Q: The target is an ester cyclase from a Bacteroidota bacterium.

Target sequence: MKNTSLFLGAGVLICTFLMSCSTQTKDVVDDKPAMNKATMSKIYEAFNSGNTADLGNLVDANLIEHQPDPNIKETGLEGLKKTIDLYRSSFPDLKMNVLSMTAEGDLVTTHFNMSGTNSGPMGEMPATNKTMNIDGVDIIKFKDGKAVEHWGYYEEMKMMEQLGLMQEPAGMPMDPASPEVE

Starting minibinder: MTEEEIRKRLSKYSKEKKEFLLIVLEFFGPENMPEPLDDFFKKNFPGVSKSELKIIKEILKEMVK

Predicted starting complex, target first:
């Protein structure tokens, strides 16, 4: 007679297992860091393609730009669209390559390489027809899945040197007739 | 903080986080940190001075080789 084995083994375990399964709640995974990184990647795609039509889905209309381009008076999303247009017009072959991208809290920080040939004017500066290859860092603060603040930094001195826009400082001292007290 | 205490804190970080810290410390330096990264460093290293951030950078260079 096997009644004791069936009663202890099958009935209790099955009921316990079913109650545990039926009360199981699915953990909510916080996807914000991954989603913010994906949004940042799409913003770089806009730089590489020149297609800004869908940026309003990625970037808040009132985006705060902490390092505005002096040739661009527009702010927010419109300022970003103009920035992309200017970069693409100055460097039609522009390539922005992501070297690393990290999310910490609401910030996405990207280390990038940027290369291109200056075959178009840069604001009022004529084209140099020289190539740049430089690194930079972009920091974006996100809120509710959209970029709301941006800090952008790049190797500006290196770029100016590569484009032939760096001159040695006029290192000659002032006329000896006006020496300074030092 | 002693260098030994700094190494102990840094050893708890993932490789990705150590690389992030090194990139921003090298690119900006401890004295020119943008506000959002400055807030990040204050949260993660409360009370750490700018001279100590220089030491952290040098240790990170060794760790991420």
């Amino acid at each position: 007679m096997k009644n004791t084995s069936l009663f202890l083994g099958a009935g209790v375990l099955i009921c316990t297992f079913l109650m545990s399964c039926s009360t199981q709640t699915k953990d909510v995974v916080d996807d914000k860091p991954a989603m913010n990184k994906a949004t940042m990647s799409k913003i770089y795609e806009a730089f590489n393609s020149g297609n800004t039509a869908d940026l309003g889905n990625l970037v808040d209309a009132n985006l705060i730009e902490h390092q505005p381009d002096p040739n661009i008076k527009e702010t927010g999303l419109e300022g970003l669209k103009k920035t992309i247009d200017l970069y693409r017009s100055s460097f039609p072959d522009l390539k922005m390559n992501v070297l690393s991208m990290t999310a910490e809290g609401d910030l996405v920080t990207t280390h990038f390489n940027m290369s291109g040939t200056n075959s178009g004017p840069m604001g009022e500066m004529p084209a140099t027809n020289k190539t740049m290859n430089i690194d930079g860092v972009d920091i974006i603060k996100f809120k509710d899945g959209k970029a709301v603040e941006h800090w952008g930094y790049y190797e500006e001195m290196k770029m100016m040197e590569q484009l032939g826009l760096m001159q040695e400082p006029a290192g000659m001292p002032m006329d000896p007739a006006s020496p300074e007290v030092e | 903080m002693t260098e030994e205490e700094i190494r102990k804190r840094l050893s708890k970080y993932s490789k990705e986080k150590k690389e992030f810290l090194l990139i921003v410390l090298e690119f900006f330096g401890p004295e020119n940190m943008p506000e959002p990264l400055d807030d990040f460093f204050k949260k993660n290293f409360p009370g750490v001075s700018k001279s100590e951030l220089k030491i952290i950078k040098e240790i990170l260079k060794e760790m991420v080789k």

A: All structures and binding outcomes here are computed, and none is measured.

Q: The first trial is K18Q+I23Q+E31D. The binder's Ile23 rests against the target's His111, while Lys18 and Glu31 make no lasting contact. What happens?

A: Predicted affinity falls, and the starting design remains the running best. No reliable binding arrangement emerges. Losing Ile23's hydrophobic contact may contribute, but the replacements are not tested separately.

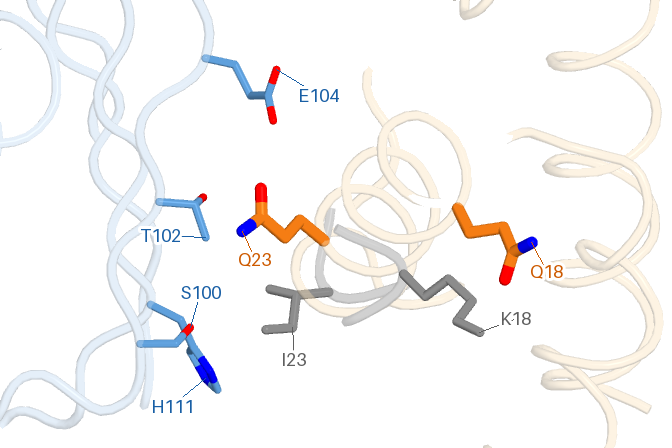
I23Q and K18Q are overlaid on the earlier pose near target Ser100, Thr102, Glu104 and His111, with old side chains gray, new ones orange and target residues blue. The close-ups each come from a single predicted structure, whose polar contacts are dashed; the discussion ignores those that don't recur across predictions.

Q: What about F28M+P36A? Phe28 meets the target's Val137, Ile139 and Tyr153, and Pro36 its Leu107 and Trp151.

A: The pair is predicted to be deleterious and is dropped. Its placement is uncertain, perhaps because flexible methionine and small alanine fit this hydrophobic patch less snugly than the rings do.

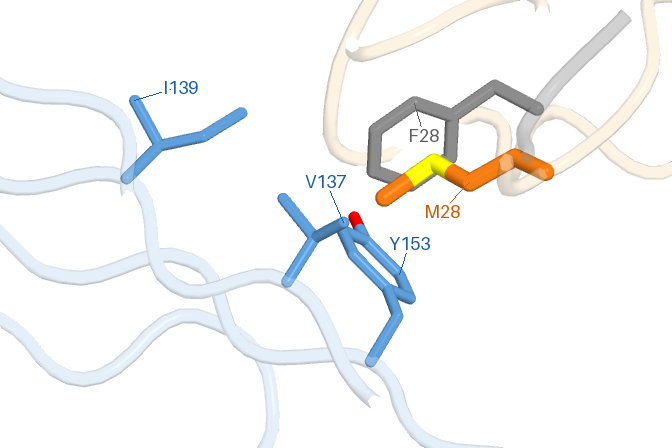
F28M is shown with target Val137, Ile139 and Tyr153.

Q: Next is F20T+V24T, in the binder's second helix. Phe20 lies on the target's Thr102 and Thr109, and Val24 grazes Thr109.

A: The modelled interface improves, giving a new running best. Thr20 keeps the old contacts and hydrogen-bonds to target Ser100, while Thr24 reaches Val137. The binder shifts, and its Glu16 gains a hydrogen bond to the backbone of target Met101. Small polar side chains probably suit these hydroxyl-rich strands.

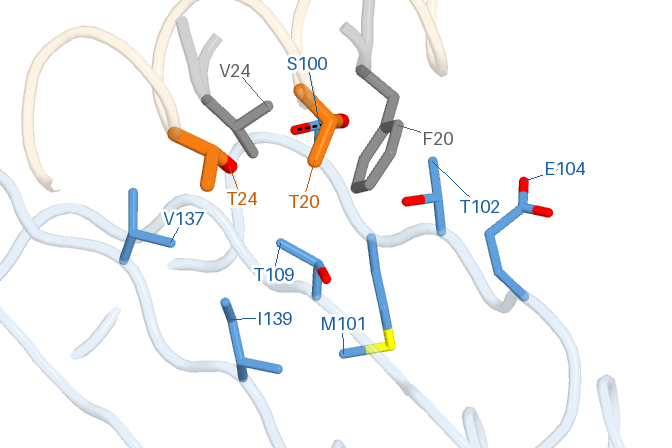
F20T and V24T appear with target Ser100, Thr102, Thr109 and Val137.

Q: And K17M+M33V? Lys17 forms a salt bridge with target Glu104, and Met33 has no steady partner.

A: Computed binding goes up, so both are kept. Met17 trades the bridge for contact with target Thr102, and Val33 stays free of the target. Nonpolar packing may be worth more here than an exposed charge pair, though Val33 could also contribute.

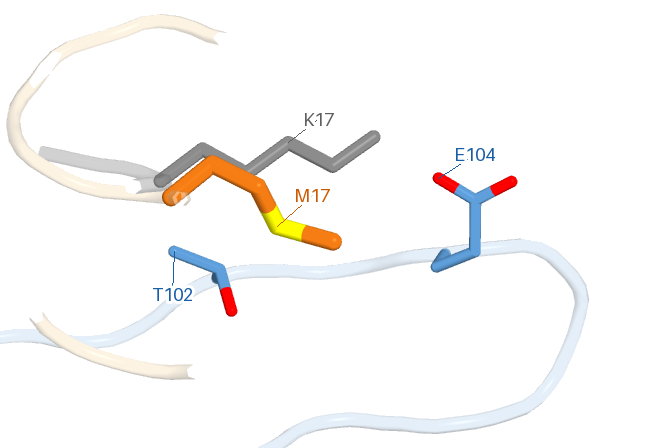
K17M is drawn beside target Thr102 and Glu104.

Q: How does N44L+V48A fare? Neither Asn44, in the binder's third helix, nor Val48, in the following loop, holds on to the target.

A: It is predicted to bind worse and is set aside. The new side chains make no steady contact either, so the interface offers no explanation.

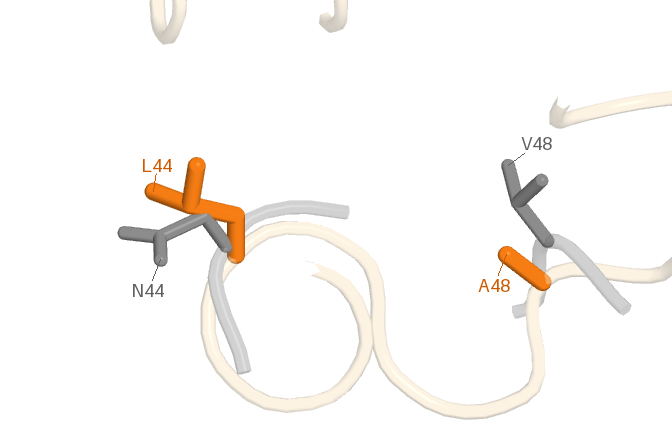
N44L and V48A are shown with no target residue in range.

Q: Consider T20N+P36L. Thr20 bonds to the target's Ser100 and touches Thr102 and Thr109, while Pro36 sits against its Leu107 and Trp151.

A: Predicted affinity falls sharply, and the running best stands. No dependable pose is found. Asparagine lacks threonine's branched shape, and leucine lacks proline's backbone constraint; either could matter.

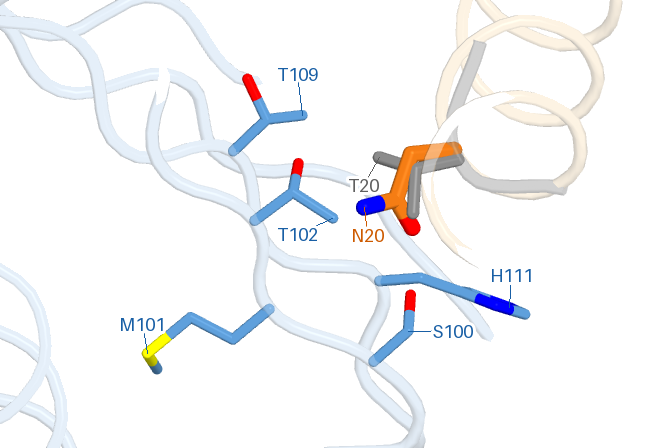
T20N is overlaid on the earlier pose near target Ser100, Thr102 and Thr109.

Q: What of E16S+T20S+F27V? Glu16 meets the target's Ser100, Thr102 and Met101 backbone, and Thr20 its Ser100, Thr102 and Thr109. Phe27 spans target Asp135, Gly136, Val137, Tyr153 and Glu155.

A: The modelled interface deteriorates severely, so none is retained. The binder has no clear position. Each replacement shrinks a contacting side chain, plausibly leaving too little surface to hold it.

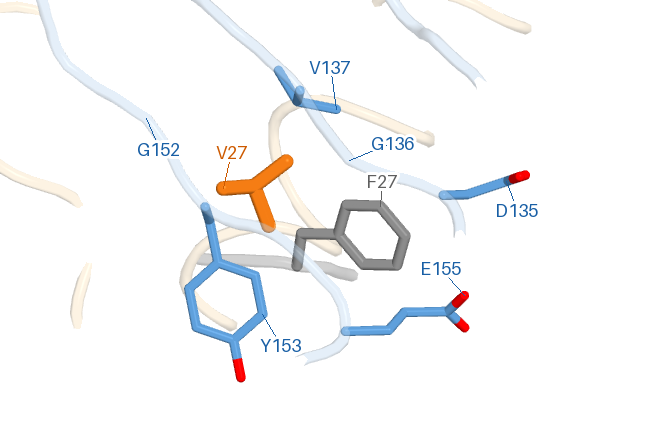
F27V is overlaid on the earlier pose by target Gly136, Val137 and Tyr153.

Q: Then comes E16Q+F28L. Glu16 has those same partners, and Phe28 lies among the target's Val137, Ile139, Trp151, Gly152 and Tyr153.

A: Computed binding goes down steeply, and the pair is discarded. The pose is unresolved. Leucine may not substitute for a flat aromatic ring, but Glu16 also loses its charge.

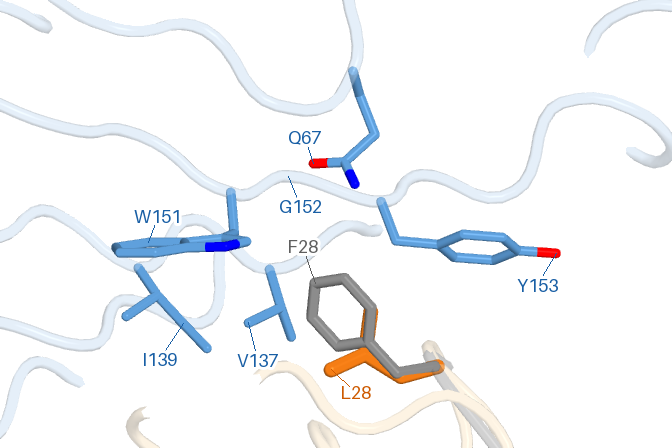
F28L is overlaid on the earlier pose among target Val137, Ile139, Trp151 and Tyr153.

Q: What does I23R+F40V do? Ile23 touches the target's His111 and Val137, and Phe40 its Glu104.

A: This variant is predicted to bind better and becomes the running best. Arg23 lies along His111 and hydrogen-bonds to it, while Val40 still meets Glu104. The binder shifts: Glu16 forms a salt bridge with target Lys37, Pro34 reaches Tyr153, and Pro36 reaches Ile139, which Phe28 releases along with Trp151 and Gly152. Arginine may offer both packing and hydrogen bonding at a reach that the earlier glutamine lacks.

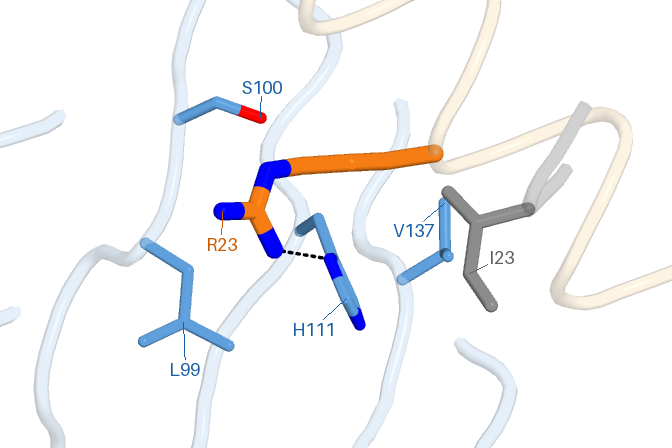
I23R is shown with target Leu99, Ser100, His111 and Val137.

Q: How about E31D+D38Q, where neither original residue has a steady target contact?

A: The modelled interface deteriorates, and both are left behind. The new residues also stay clear. The binder's Pro34 gains target Ile139, but Arg23 loses its His111 hydrogen bond and Thr24 leaves Val137, suggesting an indirect effect.

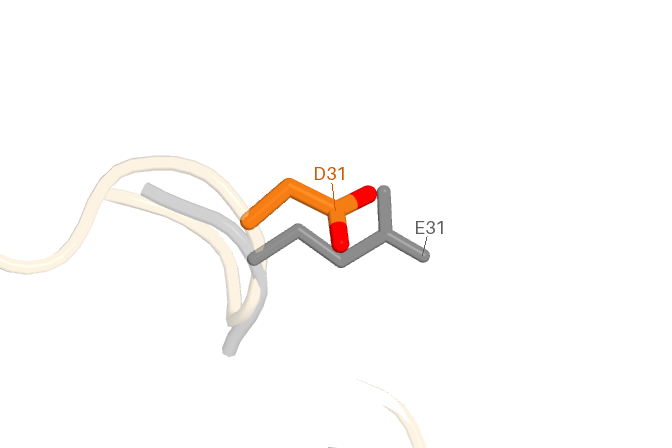
E31D is drawn without any target residue nearby.

Q: And E26V+I59V? Glu26, in the second helix, and Ile59, in the fourth, have no persistent target partners.

A: Predicted affinity falls a long way, so the running best is unchanged. No trustworthy pose results. Contacts don't explain this, though valine is a poor helix former and might unsettle the fold.

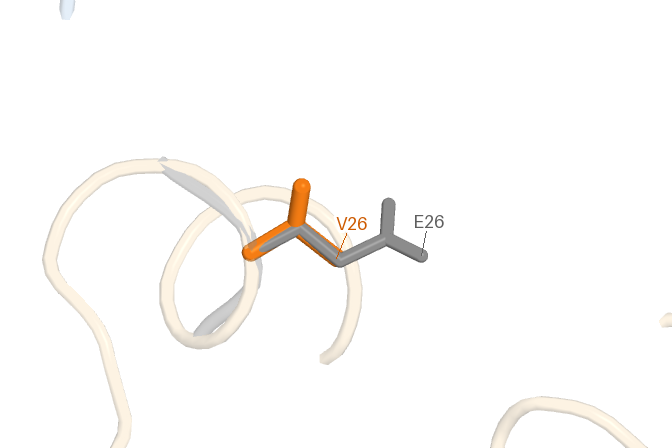
E26V is overlaid on the earlier pose, with no target residue in range.

Q: Next is F28Y+N44E. Phe28 now rests on the target's Val137 and Tyr153, and Asn44 brushes its Glu104.

A: The combination is predicted to be strongly deleterious and is not kept. Its placement is doubtful. Tyrosine's hydroxyl may fit the patch poorly, or Glu44 may be repelled by Glu104.

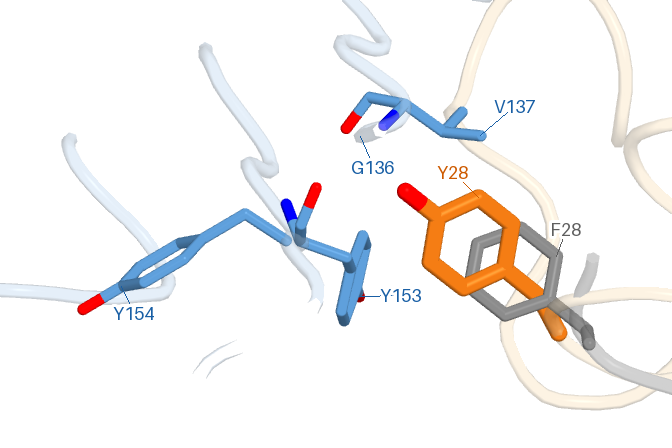
F28Y is overlaid on the earlier pose beside target Val137 and Tyr153.

Q: What follows from P36F+E52D? Pro36 nestles against the target's Ile139 and Trp151, while Glu52 has no lasting contact.

A: Computed binding goes down markedly, and the pair is rejected. No settled pose appears. Alanine, leucine and phenylalanine all accompany losses here, suggesting that proline's shape matters, although none is tested alone.

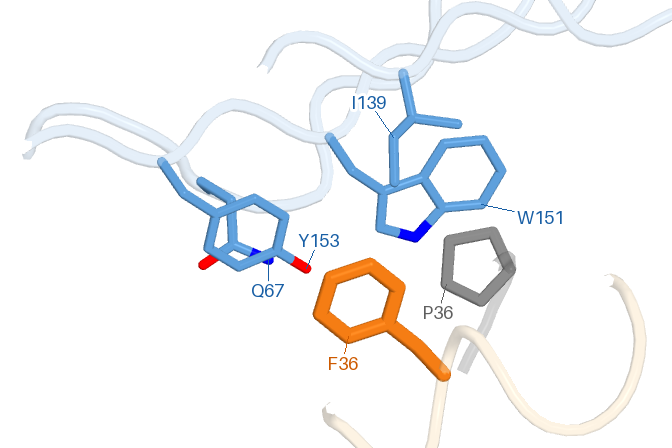
P36F is overlaid on the earlier pose near target Ile139, Trp151 and Tyr153.

Q: Consider D39E+N44L+V64L. Asn44 skims target Glu104, and Asp39 and Val64 have no steady partners.

A: Predicted affinity rises, making this the running best. Leu44 settles against Glu104, as does the binder's Lys43, and Val40 reaches target Leu107. Glu39 and Leu64 stay free. Glu16 regains the Met101 backbone bond but leaves Thr102, and Arg23's hydrogen bond disappears. Closer packing of the third helix may explain the gain. N44L also features in an earlier loss, so its value may depend on the pose or accompanying replacements.

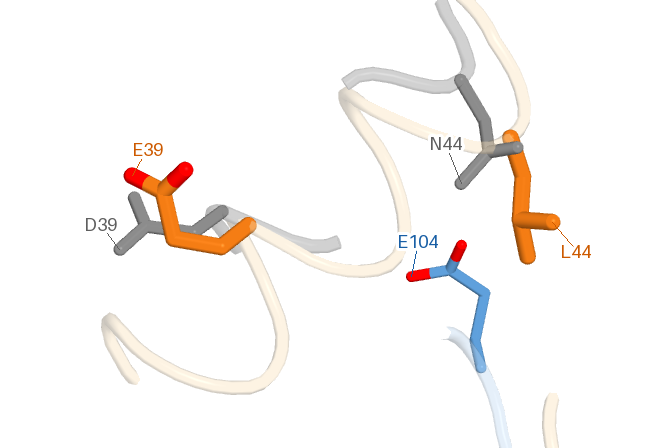
N44L and D39E appear with target Glu104.

Q: What does E26V+I59V do on this background? Glu26 and Ile59 still make no steady target contact.

A: It is again predicted to bind far worse and is dropped. The pose is again indeterminate, consistent with a role for either residue in supporting the binder's fold.

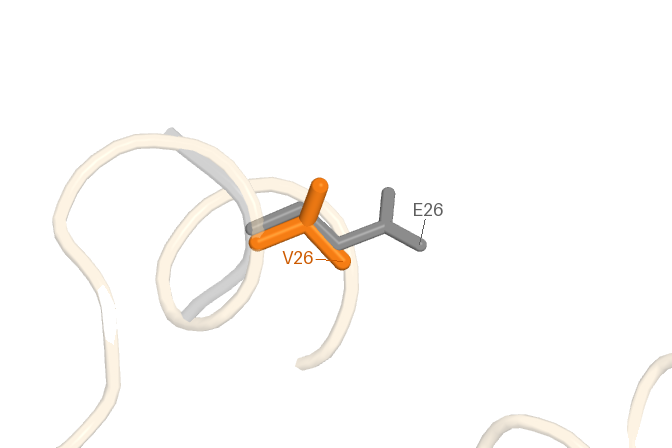
E26V is overlaid on the earlier pose, with no target residue close enough to draw.

Q: And K18Q+D38Q? Neither Lys18 nor Asp38 engages the target steadily.

A: The pair is predicted to be beneficial and joins the running best. Neither glutamine makes a lasting contact, but Met17 reaches target Glu104, Glu19 reaches Ser100, and Arg23 recovers its His111 bond, while Glu16 loses its Met101 bond. The effect seems indirect and context-dependent, since each replacement also appears in an earlier losing combination.

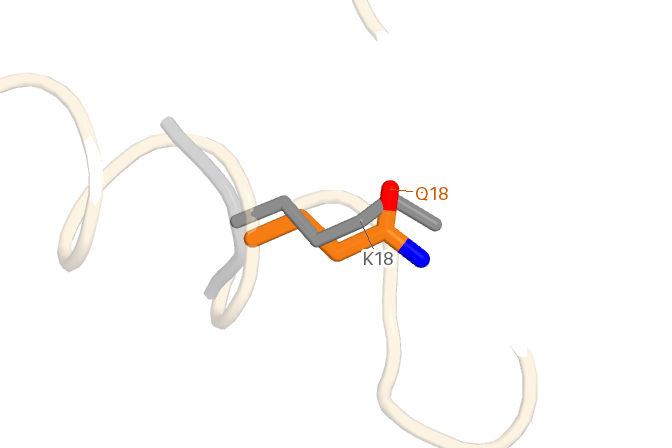
K18Q is shown with no target residue nearby.

Q: What about E19Y+F27H+V40R? Glu19 touches the target's Ser100, and Val40 its Glu104 and Leu107. Phe27 covers target Asp135 to Val137 and Tyr153 to Glu155.

A: The modelled interface deteriorates greatly, so the running best holds. The binder cannot be placed reliably. Histidine, like valine before it, may cover Phe27's site inadequately, though the bulkier Tyr19 or Arg40 could also be responsible.

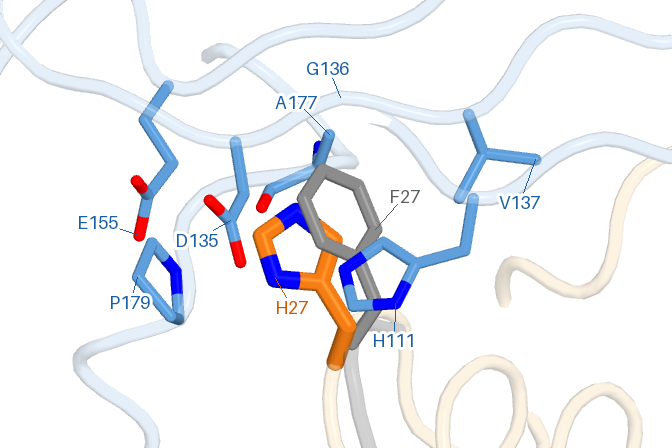
F27H is overlaid on the earlier pose near target Asp135, Gly136, Val137 and Glu155.

Q: How does M17S+T20S fare? Met17 lies against the target's Thr102 and Glu104. Thr20 bonds to its Ser100 and Met101 backbone and touches Thr102 and Thr109.

A: Predicted affinity falls heavily, and neither is kept. Ser17 has no steady contact, and Ser20 holds only Thr102, by touch and a hydrogen bond. The binder's Pro34 and Leu37 gain Ile139, but Glu19 leaves Ser100, Thr24 leaves Val137, and Arg23 loses its hydrogen bond. The serines are probably too small to seat the helix.

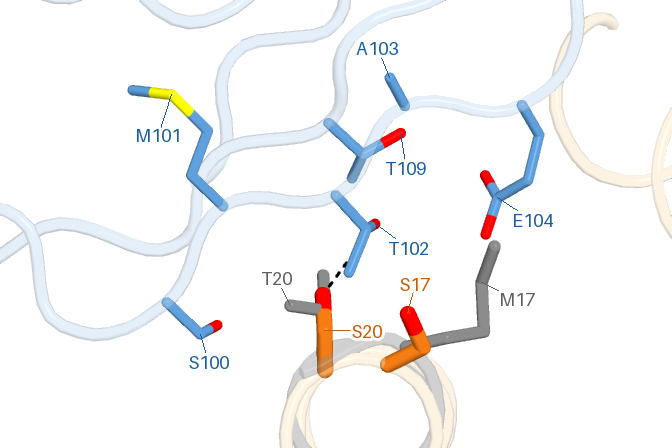
T20S and M17S are drawn with target Ser100, Met101, Thr102, Glu104 and Thr109.

Q: Which design is best overall?

A: The one carrying K17M+K18Q+F20T+I23R+V24T+M33V+D38Q+D39E+F40V+N44L+V64L. It is predicted to bind far better than the start, with a confidently modelled interface.

Its sequence is: MTEEEIRKRLSKYSKEMQETLLRTLEFFGPENVPEPLQEVFKKLFPGVSKSELKIIKEILKEMLK

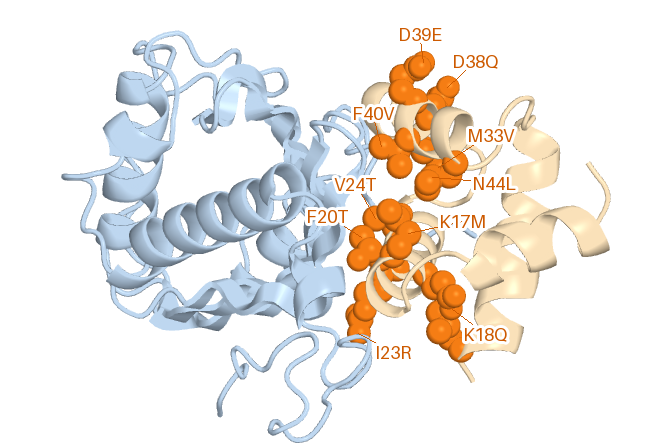
The final complex shows the target in pale blue, the binder in pale orange and the side chains changed from the start as orange spheres.

Q: What does this target want from a binder?

A: The predictions favor a helix lying across its strands. Binder position 20 suits threonine, which combines packing against target Thr102 and Thr109 with hydrogen bonds to Ser100 and the Met101 backbone. Around it, they favor the binder's Glu16 pairing with Lys37, Met17 covering Thr102 and Glu104, Arg23 bonding to His111, and a compact Thr24 against Val137.

They also favor Phe27 and Phe28 over the target's Val137 and Tyr153, and Pro36 against its Ile139 and Trp151. From the third helix, the aliphatic Val40 and Leu44, along with Lys43, lie against target Glu104.

The predictions disfavor serine or asparagine at binder position 20, the replacements tried for either phenylalanine or Pro36, an acidic residue at 44, and valines at 26 and 59 together. Every trial combines replacements, so these individual preferences remain inferences.